# Changing a minibinder against a Bacillales dehydrogenase

The target was a dehydrogenase from Bacillales.

Target sequence: MSQLYRITRAFQENGESEASGISLEECKAYFASKPDFTYTTVFTVKGQTTMSIEGEFFMWSFGEAQIPFRHFQGDIYVSGTNKAVIPIMMEVAGDLRADVAEA

Starting binder sequence: ETLPNVDIRIKIEKGKKGNKTVYYATLTLTYDDDDDDDDDVLIILITVIVDGDGKITIKFDVEYRKRKSKKLLKWFKNNKNLILSFIFRFLP

Predicted starting complex, target first:
Amino acid sequence: MSQLYRITRAFQENGESEASGISLEECKAYFASKPDFTYTTVFTVKGQTTMSIEGEFFMWSFGEAQIPFRHFQGDIYVSGTNKAVIPIMMEVAGDLRADVAEA
Amino acid sequence: ETLPNVDIRIKIEKGKKGNKTVYYATLTLTYDDDDDDDDDVLIILITVIVDGDGKITIKFDVEYRKRKSKKLLKWFKNNKNLILSFIFRFLP
């Protein structure tokens, strides 16, 4: 069954100075160092109808596929449909001192 | 005759109305007829209002029509649920 996950700091204790999440600037700096990720501001799905959406996307290249890691409001959203994404999702969460939760 | 694919570009913006979260999804639908000057454009605003209880209200408005043609508007009406399903993948 398909699952949407999020990489988030929302479950951390209130001892943090604020409940702010992962900033976009922090996210861009982190993924810039990762050779398998490509930043884009438009995500396109081609088919009978081509649909594009504007956003902040870090596309993970896996074989011929690209899997979006989408930054939105302090969280990073990732589809778990392809289970190969799970180890990299856990790595990203650890590197960003964040947690993975079902979204 | 085979109709060409409709192209949809979506921009989502977040705003507020009072204490409610509001998402504005601006859809630019383009239809490319292979004849020269027959391109068509339809712009739809979808307003998604989320109240404090998580209740969702959805409103559709036609913001712009390049042509008087019914083809693109009819196509939108027939494909509205597909488009909403795609949009909702990107709302938290």

All structures and binding effects described here came from computation, not from experiment.

## Round 1: R9W and G15E

Both changes lay in the binder's first strand, where Arg9 grazed the target's Val42, Ser52 and Glu54, and Gly15 made no lasting contact. Predicted binding was about the same, so the starting design remained the baseline. Trp9 packed against those same target residues and hydrogen-bonded to Glu54, while Glu15 stayed unengaged. The closer contact brought no evident gain in this combination.

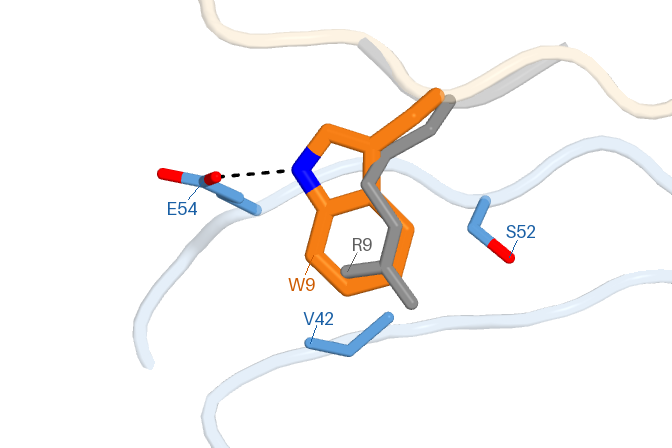
R9W is shown with the old side chain in gray, the new one in orange, and the target's Val42, Ser52 and Glu54 in blue. These views use one predicted model apiece and draw its polar contacts as dashes; the text goes by what most predictions agree on, which may be fewer bonds.

## Round 2: W75Y, I83A and R89N

In the binder's helix, Trp75 rested against the target's Thr49, while Ile83 and Arg89 only brushed the target's Met51 and Phe43, respectively. The changes were predicted to be harmless but were not kept. Tyr75 retained the packing and added a hydrogen bond to Thr49, while binder Leu82 lost contact with Met51. Small gains and losses may have cancelled.

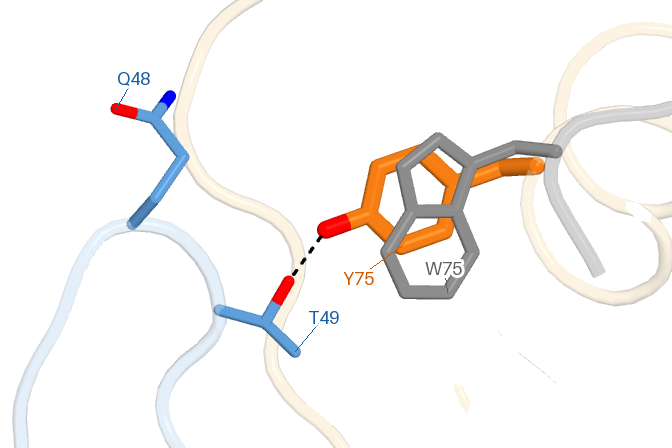
W75Y is shown beside the target's Gln48 and Thr49.

## Round 3: I8N, I10Y and F90E

Binder Ile8 and Ile10 formed backbone hydrogen bonds along a target strand, at Thr50, Ser52 and Glu54. Ile8 also packed against the target's Thr49 and Met51, and Ile10 against Ile53. In the binder's helix, Phe90 nestled among the target's Phe43, Ile53, Phe57 and Arg70.

The variant was expected to be a far weaker binder and was discarded. It could not be placed reliably on the target. Putting polar or charged groups against these largely hydrophobic surfaces was probably costly, though no single change could be blamed.

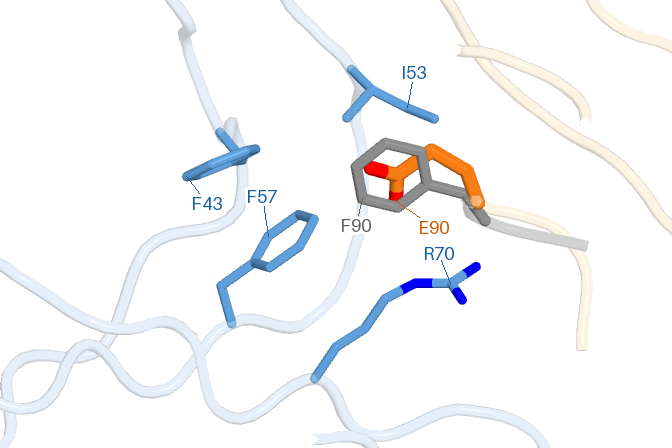
F90E is shown with the variant laid onto the baseline pose, near the target's Phe43, Ile53, Phe57 and Arg70.

## Round 4: I10V, I12V and P92D

The binder's strand residues Ile10 and Ile12 both leaned on the target's Ile53, and its terminal Pro92 met the target's Phe72. Predicted binding was much weaker, and the baseline stood. No dependable binding arrangement emerged. Shortening both isoleucines may have loosened the packing, and aspartate's charge may have suited the aromatic Phe72 poorly.

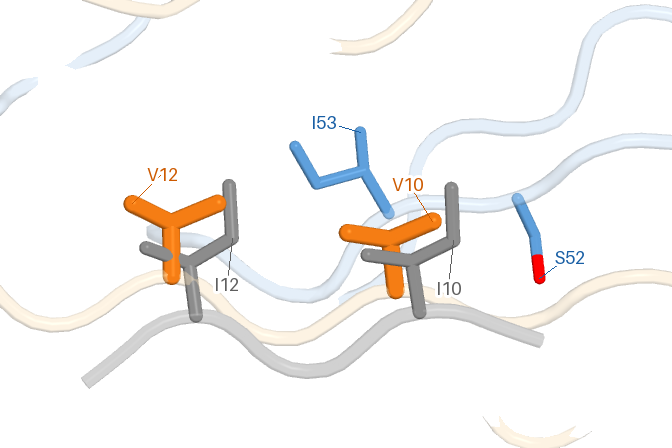
I10V and I12V appear with the target's Ser52 and Ile53.

## Round 5: N5Y, K14H and F86L

Binder Asn5 sat in a loop without steady target contact, Lys14 hydrogen-bonded to the target's Gln73, and Phe86 reached from the helix to the target's Val45, Met51 and Ile53. The combination was predicted to be very harmful and was dropped. Its position on the target was uncertain. Leucine perhaps could not span the patch that phenylalanine covered, although the other changes may have contributed.

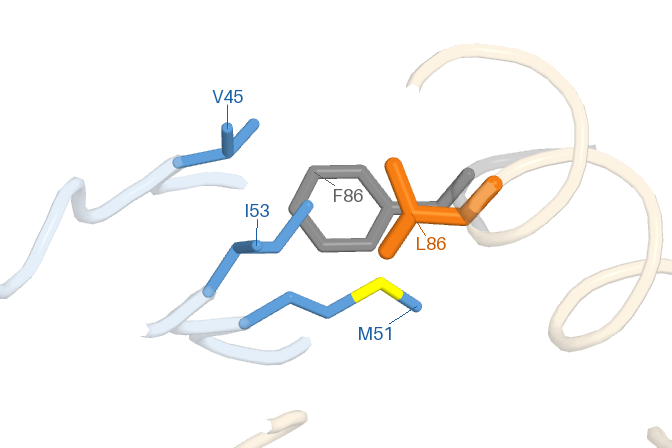
F86L is drawn with the target's Val45, Met51 and Ile53.

## Round 6: N5G and D7S

Binder Asn5 had no regular partner, and Asp7, early in the first strand, only skimmed the target's Thr50. Predicted binding hardly moved, leaving the baseline in place. Gly5 and Ser7 were just as peripheral as their predecessors, which likely explained the tolerance.

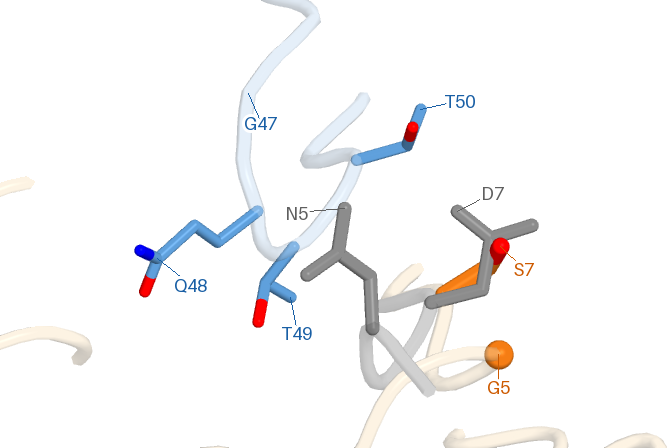
D7S and N5G appear with the target's Gly47, Gln48, Thr49 and Thr50.

## Round 7: N5I and I10A

Alongside the loop residue Asn5, this round changed binder Ile10, which touched the target's Ile53 and paired through its backbone with Ser52 and Glu54. The variant was a comparable predicted binder and was not adopted. Ala10 preserved those contacts, and binder Phe86 gained one with Ser52. Position 10 seemed to work mainly through its backbone, making the smaller side chain there an unlikely sole cause of the loss in round 4.

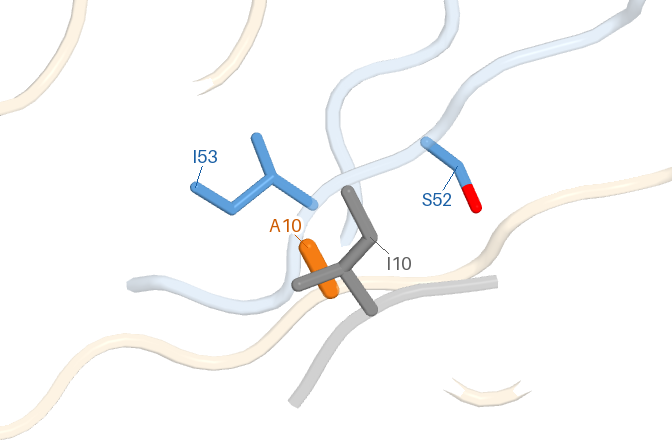
I10A is shown with the target's Ser52 and Ile53.

## Round 8: N5L, I8L and R9T

Binder Ile8 lay against the target's Thr49 and Met51, whereas its neighbor Arg9 made only glancing contacts and Asn5 none that lasted. The result was a poorer predicted binder, so it was set aside. It had no trustworthy placement from which to read contacts. Leucine lacks isoleucine's branch near the backbone and may have fitted strand position 8 less well, but that change was not tested alone.

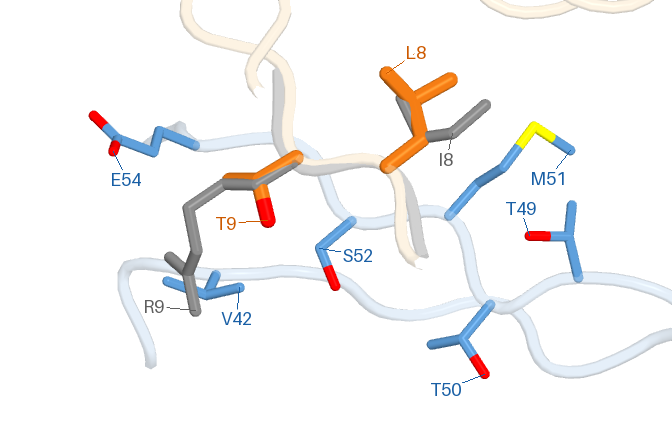
I8L and R9T are drawn with target residues including Val42, Thr49, Met51 and Glu54.

## Round 9: K11R and F90L

Binder Lys11 lay along the target's Glu54, and Phe90 occupied the patch around the target's Phe43 and Phe57. Much weaker binding was predicted, and neither change was kept. The complex had no reliable geometry. Since arginine preserves lysine's charge, losing the aromatic ring at position 90 seemed the likelier cause, though this remained an inference.

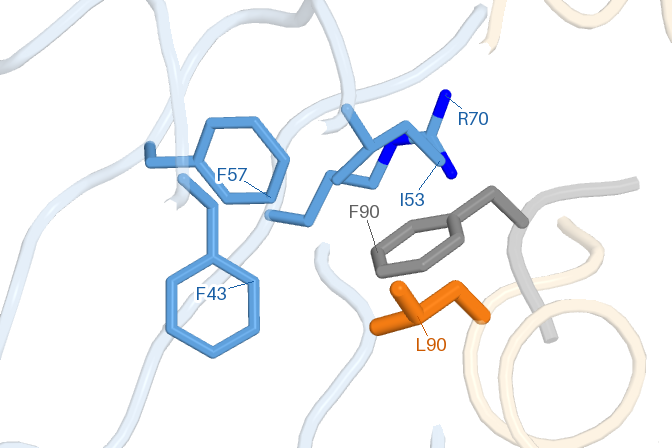
F90L appears among the target's Phe43, Ile53, Phe57 and Arg70.

## Round 10: D7S and P92V

Binder Asp7 lightly touched the target's Thr50, and Pro92 rested on the target's Phe72. This variant was expected to be a far stronger binder and became the baseline.

Val92 reached the target's Tyr77 as well as Phe72, and binder Lys14 moved its packing from the target's Gln73 to Phe72. Ser7 remained marginal. D7S had shown no benefit in round 6, which suggested, without isolating it, that valine's hydrophobic fit against the aromatic rings mattered more.

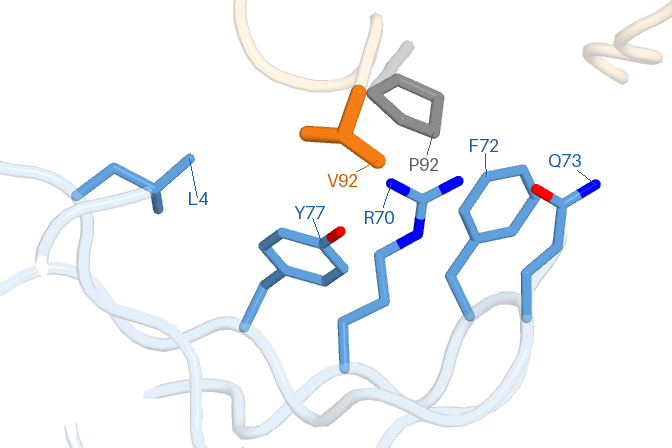
P92V is shown with target residues including Phe72, Gln73 and Tyr77.

## Round 11: I8V, I83V and L84F

Binder Ile8 contacted the target's Thr49 and Met51. In the helix, Ile83 scarcely reached Met51, and Leu84 had no steady target partner. Predicted binding was similar to that of the new baseline, which was retained. Val8 kept its backbone bonds and Met51 contact but let go of Thr49. Val83 settled against Met51 as binder Leu82 left it, suggesting that packing had mostly been redistributed.

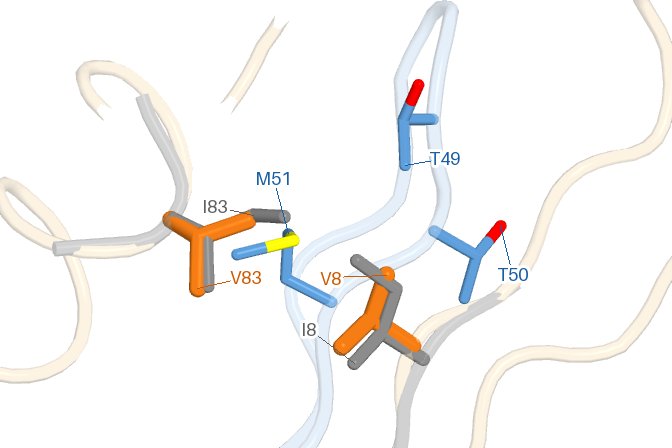
I8V and I83V appear beside the target's Thr49, Thr50 and Met51.

## Round 12: R9Q, I83M and R89D

In this baseline, binder Arg9 formed a salt bridge with the target's Glu54. Ile83 grazed the target's Met51, and Arg89 its Phe43 and Val45. The changes were predicted to be harmful and were rejected. Gln9 merely brushed the target's Ser52, Met83 made no steady contact, and Asp89 skimmed the target's Ser2 and Leu4. Losing the salt bridge without replacement packing was one plausible cause.

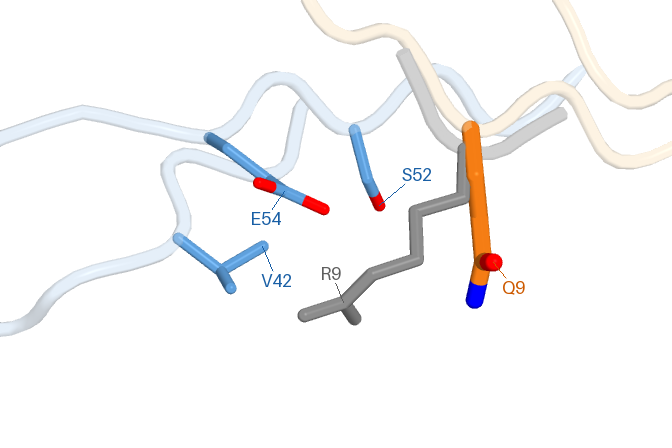
R9Q is drawn with the target's Val42, Ser52 and Glu54.

## Round 13: I8T, I12L and F90M

All three binder positions served hydrophobic patches on the target: Ile8 at Met51, Ile12 at Ile53, and Phe90 around Phe43 and Phe57. The variant was a far poorer predicted binder and went no further. No convincing bound arrangement was found. Flexible methionine may have been a poor substitute for a flat ring, and threonine's hydroxyl may have been unfavorable beside Met51.

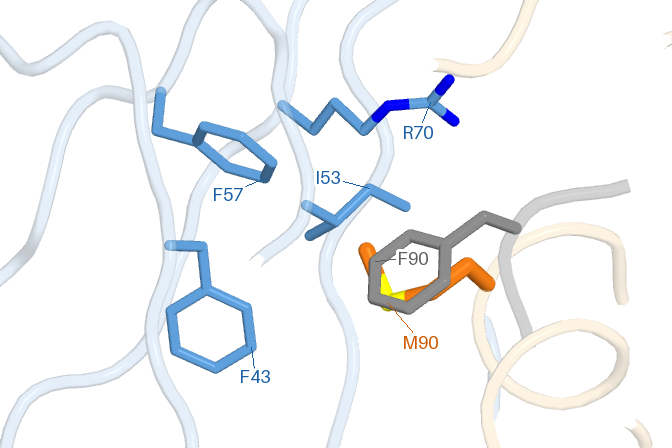
F90M is shown among the target's Phe43, Ile53, Phe57 and Arg70.

## Round 14: L82Y and F90Y

In the binder's helix, Leu82 touched the target's Met51, while Phe90 supplemented its packing with a backbone hydrogen bond to the target's Arg70. Predicted binding was far weaker, so the baseline held.

The binder shifted on the target. Tyr82 hydrogen-bonded to the backbone of target Gln48, and Tyr90 now met the target's Phe43, Val45 and Pro68. Despite new contacts elsewhere, binder Lys11, Ile12 and Val92 lost their packing against Glu54, Ile53 and Phe72, respectively. The original arrangement perhaps could not accommodate the added bulk or hydroxyl groups.

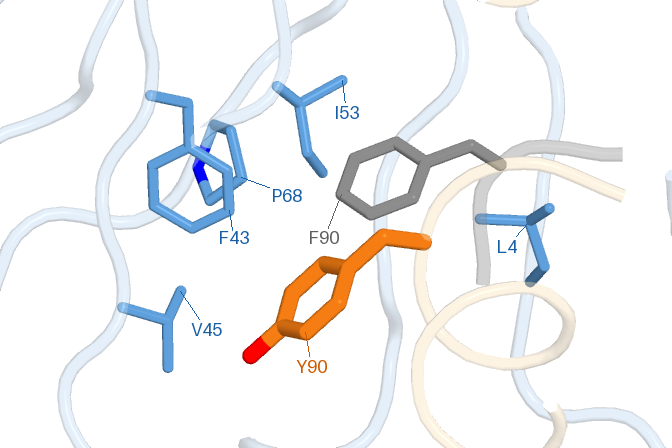
F90Y is shown with the old binder laid onto the new pose, near the target's Leu4, Phe43, Val45, Ile53 and Pro68.

## Round 15: I8V, R9W and I12L

Along the binder's first strand, Ile8 met the target's Thr49 and Met51, Arg9 paired with its Glu54, and Ile12 touched its Ile53. Together the changes were predicted to be helpful, and all three entered the baseline.

Val8 kept the backbone pairing and Met51 contact, and Leu12 stayed on Ile53. Trp9 covered the target's Val42, Ser52 and Glu54 and hydrogen-bonded to Glu54, while binder Phe86 gained contact with the target's Phe43. Tryptophan's broad ring may have compensated for the lost salt bridge. However, R9W and I8V had each appeared in neutral variants, so the credit belonged to the combination.

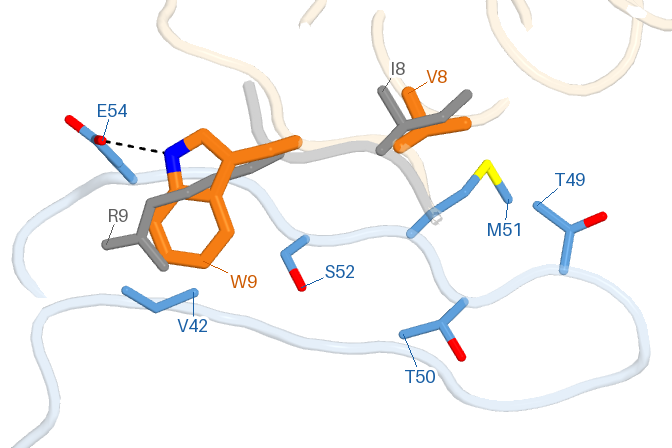
I8V and R9W appear with target residues including Val42, Met51, Ser52 and Glu54.

## Round 16: D34P, K74V and L82M

Binder Asp34, in a loop, and Lys74, in the helix, had no lasting target contacts, while Leu82 lay against the target's Met51. The variant was expected to bind about as well as the baseline and did not replace it. Met82 packed against the target's Thr49 instead, apparently an even trade, and Pro34 and Val74 stayed uninvolved.

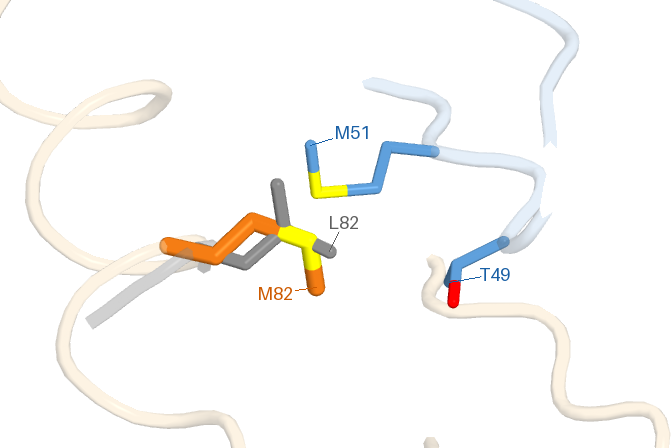
L82M is drawn beside the target's Thr49 and Met51.

## What the predictions favored

The best design came from round 15. It carried D7S, I8V, R9W, I12L and P92V and was a far better predicted binder than the start.

Final binder sequence: ETLPNVSVWIKLEKGKKGNKTVYYATLTLTYDDDDDDDDDVLIILITVIVDGDGKITIKFDVEYRKRKSKKLLKWFKNNKNLILSFIFRFLV

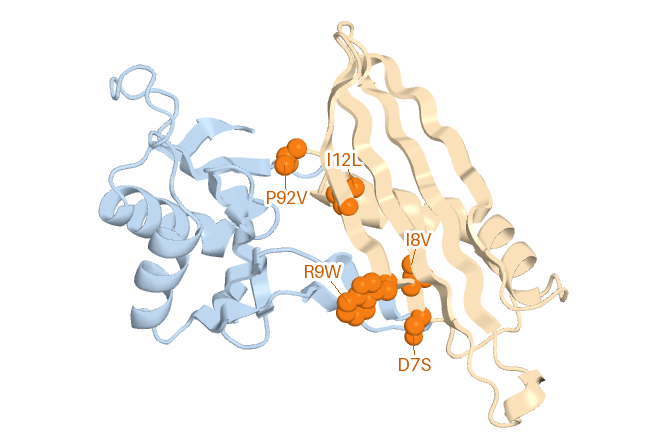
The whole final complex is shown with the target in pale blue, the binder in pale orange, and side chains that differ from the start as orange spheres.

The predictions favored a binder strand paired through the backbone at positions 8 and 10 with the target's Thr50, Ser52 and Glu54. Nonpolar side chains suited the neighboring Met51 and Ile53: isoleucine or valine at binder position 8, isoleucine or alanine at 10, and isoleucine or leucine at 12. Position 9 did best with tryptophan or arginine, both able to engage Glu54.

Beyond the strand, the predictions favored keeping binder Phe86 and Phe90 against the target's hydrophobic surface, with valine at 92 against its Phe72 and Tyr77. Binder positions 5, 75 and 83 were more forgiving. Every variant that replaced Phe86 or Phe90 had much weaker predicted binding, although each also carried other changes. With the same caveat, the predictions argued against polar residues at 8, shorter polar residues at 9, and a negative charge at 92.